Side-chain replacements in a nanobody against prefoldin subunit alpha

The starting design is a 114-residue nanobody that lies across two helices of its target, prefoldin subunit alpha from Methanosarcinaceae.

Target: MAEVSEEIRNLAARHQEFQRQAEALRQEMSMVQASIASCDQAIATINELKAASEAGRAAETMVPVGFGSYVYAEVKNPDKVVVNLGAGFSAEETAEAAVETLNRRKEQLTKILEQMNASLTKIAQGMQALETEAAKIQPGQA

Starting nanobody: DVQLQESGGGLVQAGGSLRLSCAASGSIFDLNVVGWWRQAPGKEREFVARIILPEYIRLADSVKGRFTISIDSAENTLALQMNRLKPEDTAVYYCFAFQGELYWGQGTQVTVSS

Co-folded model of the target and the binder:
Amino acid sequence: MAEVSEEIRNLAARHQEFQRQAEALRQEMSMVQASIASCDQAIATINELKAASEAGRAAETMVPVGFGSYVYAEVKNPDKVVVNLGAGFSAEETAEAAVETLNRRKEQLTKILEQMNASLTKIAQGMQALETEAAKIQPGQA
Amino acid sequence: DVQLQESGGGLVQAGGSLRLSCAASGSIFDLNVVGWWRQAPGKEREFVARIILPEYIRLADSVKGRFTISIDSAENTLALQMNRLKPEDTAVYYCFAFQGELYWGQGTQVTVSS
Repeated sequence: MAEVSEEIRNLAARHQEFQRQAEALRQEMSMVQASIASCDQAIATINELKAASEAGRAAETMVPVGFGSYVYAEVKNPDKVVVNLGAGFSAEETAEAAVETLNRRKEQLTKILEQMNASLTKIAQGMQALETEAAKIQPGQA
Repeated sequence: DVQLQESGGGLVQAGGSLRLSCAASGSIFDLNVVGWWRQAPGKEREFVARIILPEYIRLADSVKGRFTISIDSAENTLALQMNRLKPEDTAVYYCFAFQGELYWGQGTQVTVSS
């Protein structure tokens, strides 16, 4: 085979491309995971404020005002929540409905994360297949 | 299998604007995630903006307030409006999509001169 070194270079280039895709995909997964954690934090905060109000305690929180500064605030109506629906839209919902909306969003993000993890597995299989093909061309050197 | 093609790159002076477009081979609304990454010379590819369809938009902190991501449903394209461009925005900009697998365009060069 007159072009063995070109074939090896082509396999290495494809392997490097899989590595770049896996790195990008891991970074996207990290961002999706952070979005899931943000949903969980919002749910926890809504539930804590509602529980405090139902127990007759002040529903207090700290409100950011910029430059790392904040003020203490009492939430007058913790059953009124403005939920970001995306694409520039928000809706006012009850606390219960807001938690349901946030849970649906978390489920959507979790499904995407599962698909991304499955895609990483396919990339790993593709890289292994290229390594196997390279070994056939250069036996004794993996 | 999703095919993506970027357009709209070029040379622009600092403070200027460019609009990138990305055409998809199928309906863009059938994708789970669409967005933009960029790669400056000698650096790793970095996130710029994404939409988790239909509604969740996220931008990198370095481009918030300057860049806007949107979908043009009539043209079936993803757009990135880039305003107040800086020399550090110089990079190859890649359209990406995730639908079971990660798909990339070939990239379009954006060069911002001082």

Both chains are numbered sequentially, without an antibody numbering scheme. The nanobody's framework residues Trp37, Phe47 and Trp104 meet the target helix bearing Ala24, Gln27, Glu28 and Met31. In CDR3, Phe96 and Leu102 rest on the same helix, while Phe98 spans from its Leu25 to Gln115, Met116 and Ser119 on the other. CDR2 reaches target Met31, Ser35, Arg105, Gln108 and Leu109, and the backbone at Gly86 and Ala87.

All structures and binding outcomes here are computed, and none has been measured. Each round makes replacements in the nanobody and compares the variant with the parent, the best design up to that point.

In round 1, with p.Phe29Ser/p.Pro54Asp/p.Leu102Phe, predicted association is strongly disfavored relative to the parent. Of the original residues, Phe29 has no lasting contact, Pro54 grazes target Gln108, and Leu102 rests against Ala24 and Leu25. The variant cannot be placed reliably, so no single replacement can be blamed.

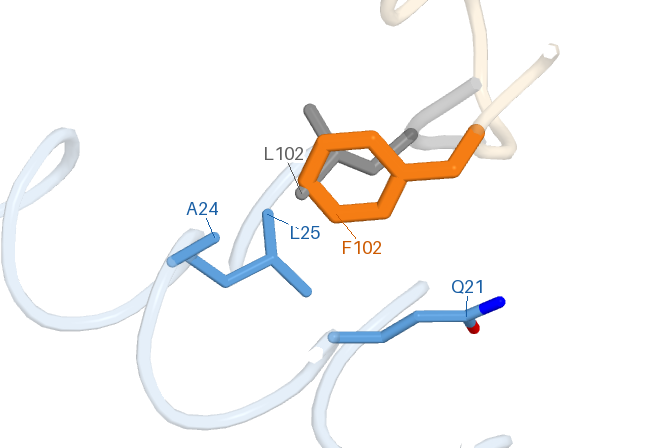
The p.Leu102Phe site with target Gln21, Ala24 and Leu25; close-ups show the old side chain gray, the new one orange and target residues blue. In every panel, a dashed line is a polar contact in that particular model; some don't hold up in repeat predictions, and the text doesn't count them.

In round 2, incorporating p.Arg50Tyr/p.Glu55Gln/p.Tyr56Phe is expected to reduce affinity sharply. In the parent's CDR2, Arg50 lies against target Met31, Glu55 against Gly86, and Tyr56 against Ser35 and Arg105. Two charges and a hydroxyl disappear from these positions together, and no dependable complex emerges to show which matters.

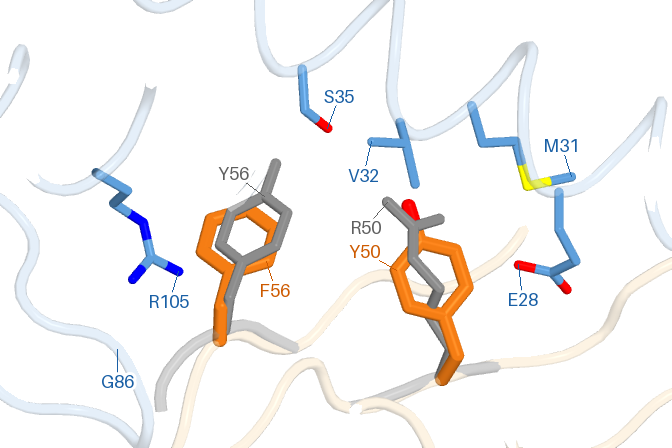
An overlay of p.Arg50Tyr and p.Tyr56Phe with target Glu28, Met31, Ser35 and Arg105.

In round 3, the p.Phe29Ser/p.Asn32Ser/p.Leu102Phe variant shows greatly reduced predicted binding. The parent's Asn32, in CDR1, only brushes target Ile112 and Gln115. Two replacements are shared with round 1, but neither is isolated, and the variant's uncertain placement leaves the loss unexplained.

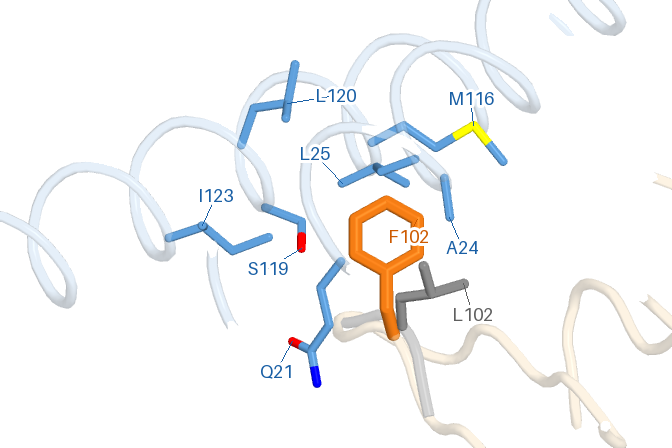
An overlay of p.Leu102Phe with target Gln21, Ala24, Leu25 and Met116.

In round 4, the computed outcome of p.Val33Ser/p.Tyr56Lys/p.Phe96His is a large loss of binding, with no credible binding mode. Val33 originally skims target Ile112 and Met116, and Phe96 leans on Glu28. Making both more polar may weaken the packing, while Lys56 could bring a positive charge near target Arg105.

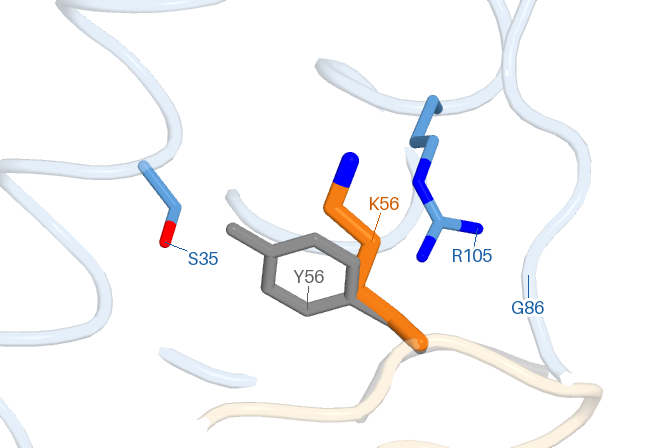
An overlay of p.Tyr56Lys with target Ser35, Gly86 and Arg105.

In round 5, with p.Pro54Ala, predicted association is favored over the parent. Position 54 merely trades a slight contact with target Gln108 for one with Ala87, but its neighbors change more. Leu53 gains the hydrophobic Leu109 and Ile112, and Arg50 gains Glu28, although Trp37 loses its packing against Glu28 and Phe47 leaves Met31. Removing proline's backbone constraint plausibly lets CDR2 settle more closely. This variant becomes the parent.

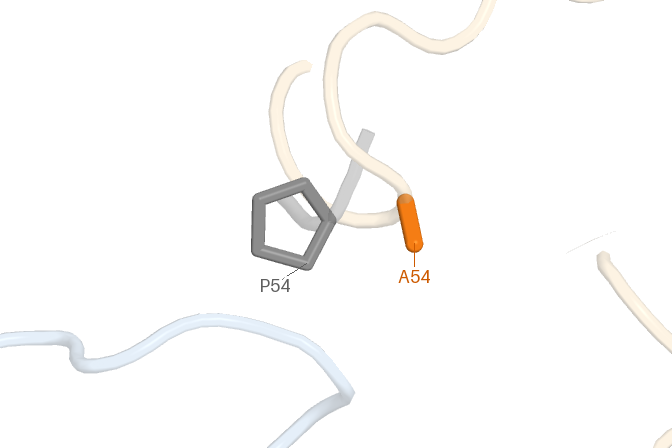
An overlay of p.Pro54Ala, with no target residue near enough to draw.

In round 6, incorporating p.Phe98Leu is expected to reduce affinity severely. Phe98 now joins target Leu25 on one helix to Ile112, Gln115 and Met116 on the other, whereas the leucine variant finds no reliable position on the target. Leucine is also hydrophobic, so the size and flat shape of the ring probably matter.

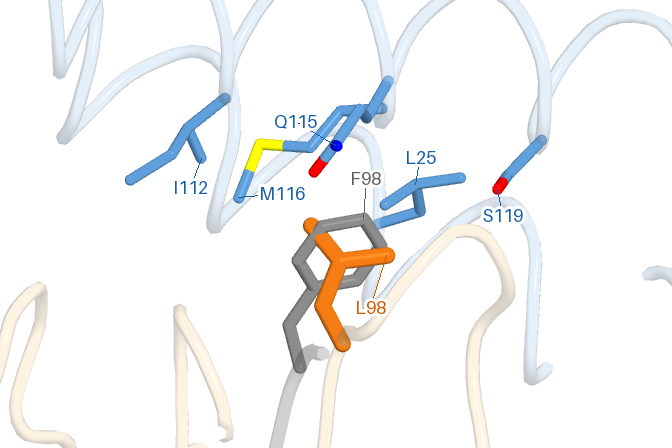
The p.Phe98Leu site with target Leu25, Ile112, Gln115 and Met116.

In round 7, the p.Phe29Ser/p.Asn32Asp variant shows improved predicted binding. Ser29 stays clear of the target as Phe29 did, Asp32 lies against Ile112 as Asn32 did, and Tyr56 loosens its contact with target Arg105. These contacts do not explain the gain. Both CDR1 replacements are carried forward.

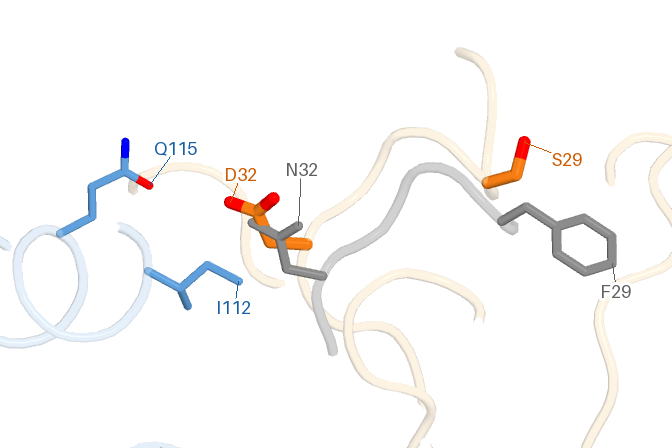
The p.Asn32Asp and p.Phe29Ser sites with target Ile112 and Gln115.

In round 8, the computed outcome of p.Phe98Leu in the new parent is a large loss of binding. Once more the ring spanning target Leu25, Ile112, Gln115 and Met116 is removed, and no trustworthy complex forms. The altered CDR1 evidently cannot compensate.

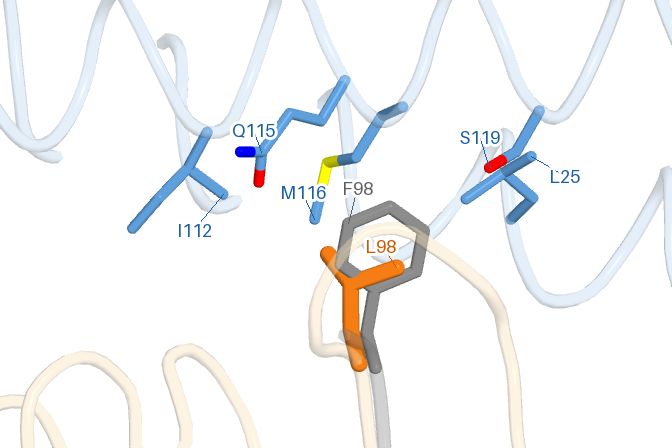
The p.Phe98Leu site with target Leu25, Ile112, Met116 and Ser119.

In round 9, with p.Ala54Phe, predicted association is disfavored relative to the parent. The ring only grazes target Ala87, as alanine does. Phe47 gains target Met31 and Ile52 gains Leu109, but packing is lost between Arg50 and Glu28, Arg58 and Met31, and Phe98 and Ile112. The added bulk seems to shift the interface without finding a surface of its own.

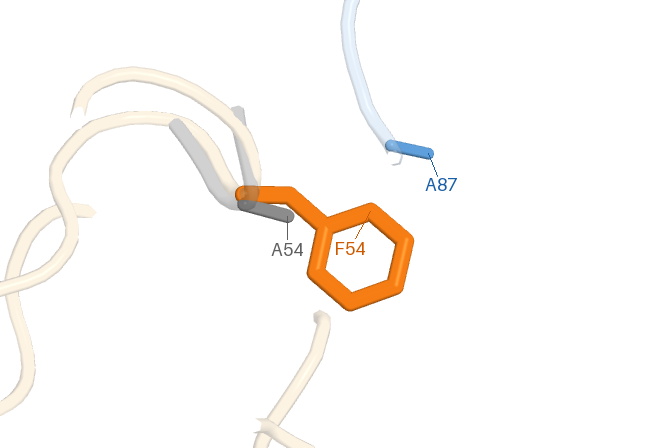
The p.Ala54Phe site with target Ala87.

In round 10, incorporating p.Arg50Trp is expected to reduce affinity drastically. The parent's Arg50 lies along target Met31 and forms a salt bridge with Glu28, while the variant has no well-defined placement. Tryptophan offers nonpolar surface but no positive charge, and its rigid ring may fit poorly where a flexible chain lay.

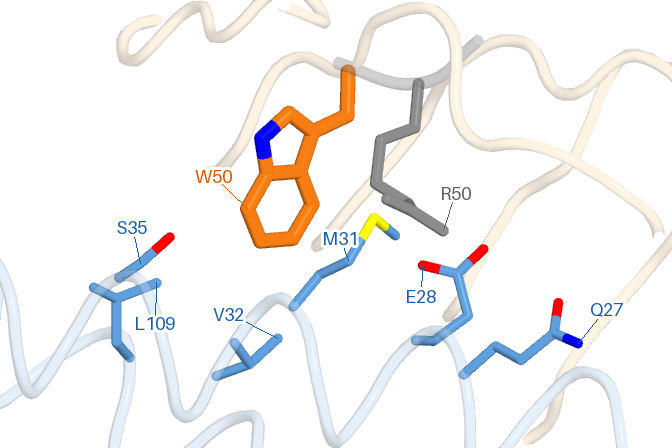
The p.Arg50Trp site with target Gln27, Glu28, Met31 and Val32.

In round 11, the p.Asp32Ser/p.Arg58Asn/p.Leu102Phe variant shows essentially unchanged predicted binding, and the parent is retained. Ser32 keeps target Ile112 and Asn58 keeps Met31. Phe102 holds Ala24 and Leu25 while exchanging Gln21 for Glu28, and an unfavorable approach of nanobody Glu44 to target Glu23 disappears. This variant contains all the replacements of round 3, so their effect apparently depends on the surrounding sequence.

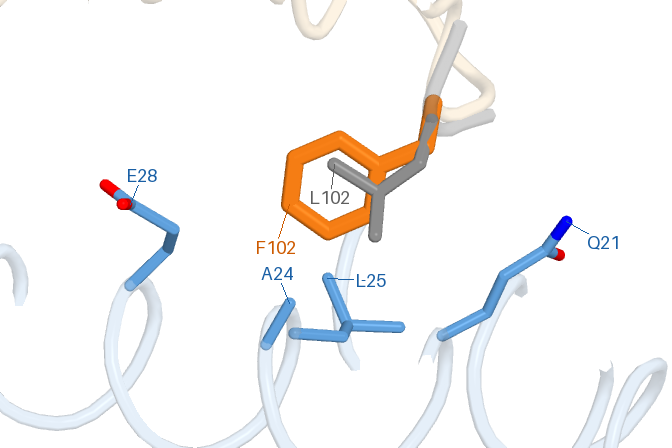
The p.Leu102Phe site with target Gln21, Ala24, Leu25 and Glu28.

In round 12, the computed outcome of p.Val33Ile/p.Tyr56Leu/p.Arg58Ser is a gain in binding. Ile33 extends valine's light contacts with target Glu28 and Met116 to Val32 and Ile112. Leu56 nestles against Leu109, whereas Tyr56 only brushed Arg105. Ser58 retains Met31, and Leu102 loses Gln21. A better match of aliphatic side chains to the hydrophobic surface is a likely cause, though the contributions cannot be separated. All three replacements pass into the parent.

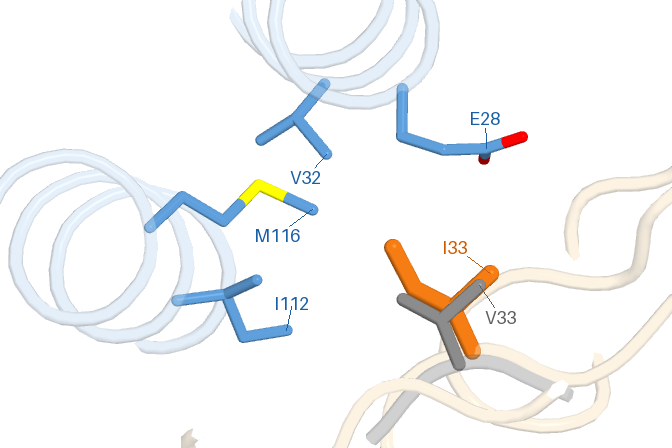
The p.Val33Ile site with target Glu28, Val32, Ile112 and Met116.

In round 13, with p.Arg50Asp/p.Phe96Asp/p.Phe98Trp, predicted association is disfavored relative to the parent. The nanobody binds in a different way: both aspartates leave target Glu28 and form salt bridges with Arg14, while Trp98 meets Phe18, Gly126, Ala129 and Leu130. Repulsion from Glu28 may drive the move, and the new contacts do not make up for the old.

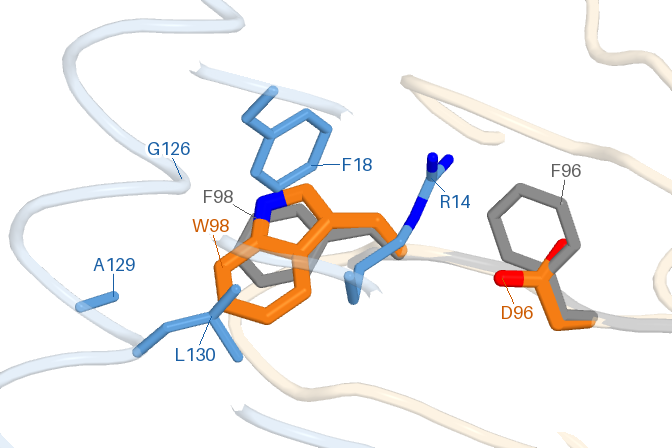
An overlay of p.Phe98Trp and p.Phe96Asp with target Arg14, Phe18, Ala129 and Leu130.

In round 14, incorporating p.Leu53Lys/p.Glu55Lys is expected to reduce affinity greatly. In the parent, Leu53 covers target Gln108, Leu109 and Ile112, and Glu55 lies against Asn84 and Gly86 while forming a salt bridge with Arg105. The variant reorients, with Lys53 pairing with Glu28 and Lys55 left without a steady partner. Positive charges presumably suit neither the hydrophobic patch nor the neighborhood of Arg105.

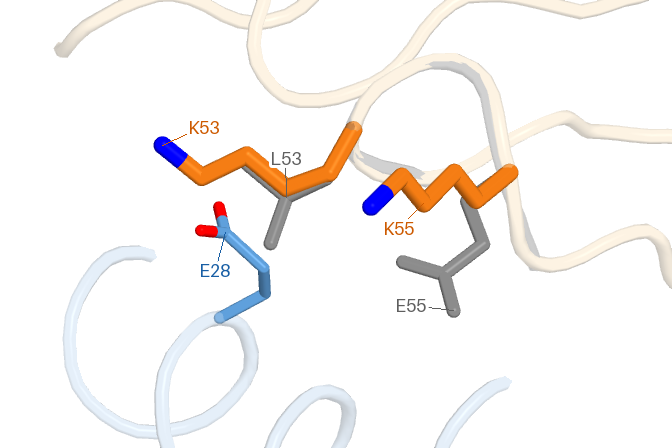
An overlay of p.Leu53Lys and p.Glu55Lys with target Glu28.

In round 15, the p.Ile33His/p.Leu53Tyr/p.Phe98Glu variant shows much weaker predicted binding and cannot be docked with certainty. All three original side chains are nonpolar and reach target Ile112. Polar rings and a carboxylate probably match this region poorly, although the loss of Phe98 alone might suffice.

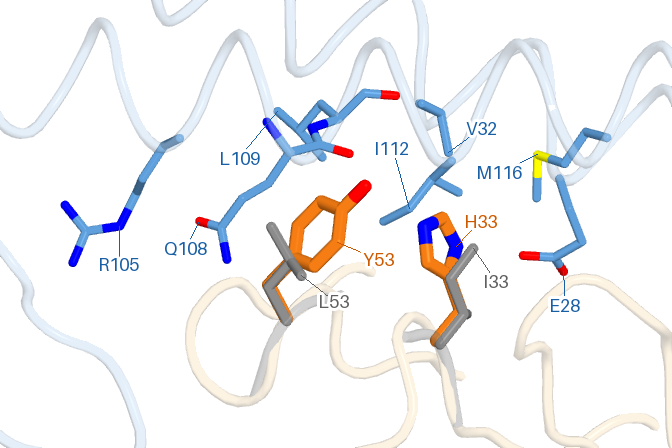
An overlay of p.Leu53Tyr and p.Ile33His with target Val32, Leu109, Ile112 and Met116.

In round 16, the computed outcome of p.Leu56Ile/p.Phe98Ile/p.Leu102Arg is a large loss of binding, in an altered orientation. Position 56 moves from target Leu109 to Ser119 and Ile123, position 98 leaves its site between the helices for Glu17, and Arg102 finds nothing to replace Ala24 and Leu25. This fits a need for phenylalanine at 98, though the charge at 102 may contribute.

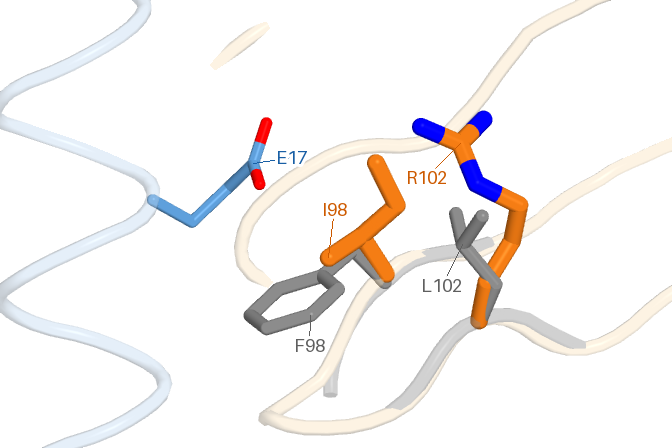
An overlay of p.Phe98Ile and p.Leu102Arg with target Glu17.

In round 17, with p.Arg50Gly/p.Leu53Arg, predicted association is strongly disfavored relative to the parent. Gly50 has no side chain to hold target Glu28 or Met31. The nanobody shifts, and Arg53 takes over the salt bridge to Glu28, abandoning the Leu109 and Ile112 patch. The charge pair alone thus seems insufficient without the original packing.

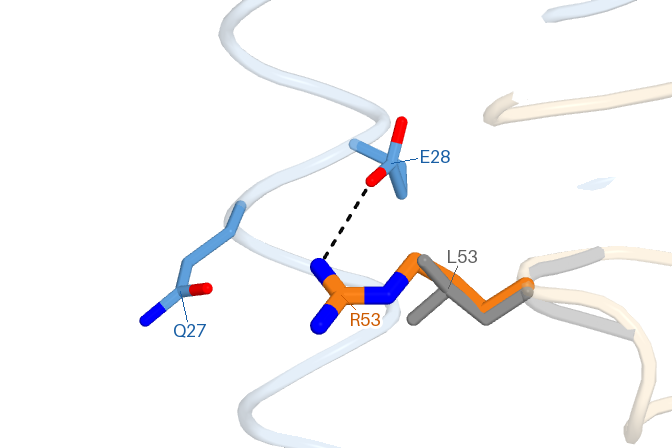
An overlay of p.Leu53Arg with target Gln27 and Glu28.

In round 18, incorporating p.Arg50Trp/p.Glu55Ser is expected to reduce affinity steeply. The salt bridges to target Glu28 and Arg105 are both removed. In the rearranged complex, Trp50 lies against Gln115 and Met116 and hydrogen-bonds to Ser119, while Ser55 hydrogen-bonds to Gln21. Since p.Arg50Trp is damaging alone, the cost of p.Glu55Ser remains uncertain.

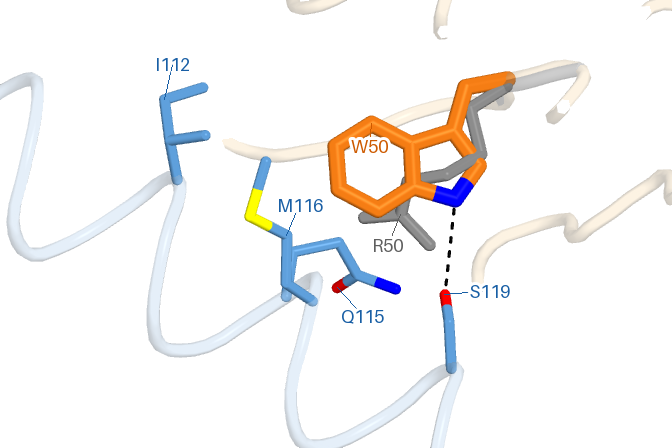
An overlay of p.Arg50Trp with target Ile112, Gln115, Met116 and Ser119.

The best design overall comes from round 12 and carries p.Phe29Ser/p.Asn32Asp/p.Val33Ile/p.Pro54Ala/p.Tyr56Leu/p.Arg58Ser. Its interface is modelled with confidence, and its predicted binding is far better than that of the starting design.

Final nanobody: DVQLQESGGGLVQAGGSLRLSCAASGSISDLDIVGWWRQAPGKEREFVARIILAELISLADSVKGRFTISIDSAENTLALQMNRLKPEDTAVYYCFAFQGELYWGQGTQVTVSS

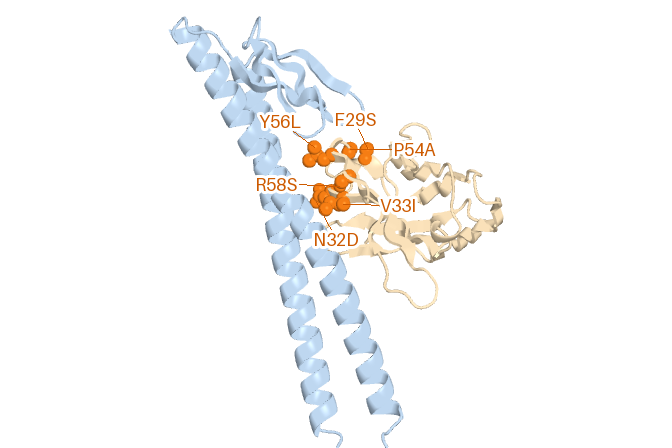
The whole final complex, with the target pale blue, the nanobody pale orange and side chains that differ from the start as orange spheres.

For this target, the predictions favor a binder that covers the hydrophobic surface of both helices and complements the nearby charges. Single replacements give the firmest support to Phe98 across target Leu25, Ile112 and Met116, to Arg50 against Glu28 and Met31, and to a small residue at 54, where alanine's backbone hydrogen-bonds to Ala87. Combined replacements suggest aliphatic side chains at 33, 53 and 56 facing the Leu109 and Ile112 region, an acid at 55 for Arg105, and nonpolar residues at 96 and 102. Framework Trp37 and Trp104, never varied, add hydrogen bonds to target Glu28 and Gln21, while positions 32 and 58 appear more tolerant. The predictions argue against a smaller side chain at 98, loss of the arginine at 50, proline or bulk at 54, and new charges on the hydrophobic contacts, even when those charges find a salt bridge elsewhere.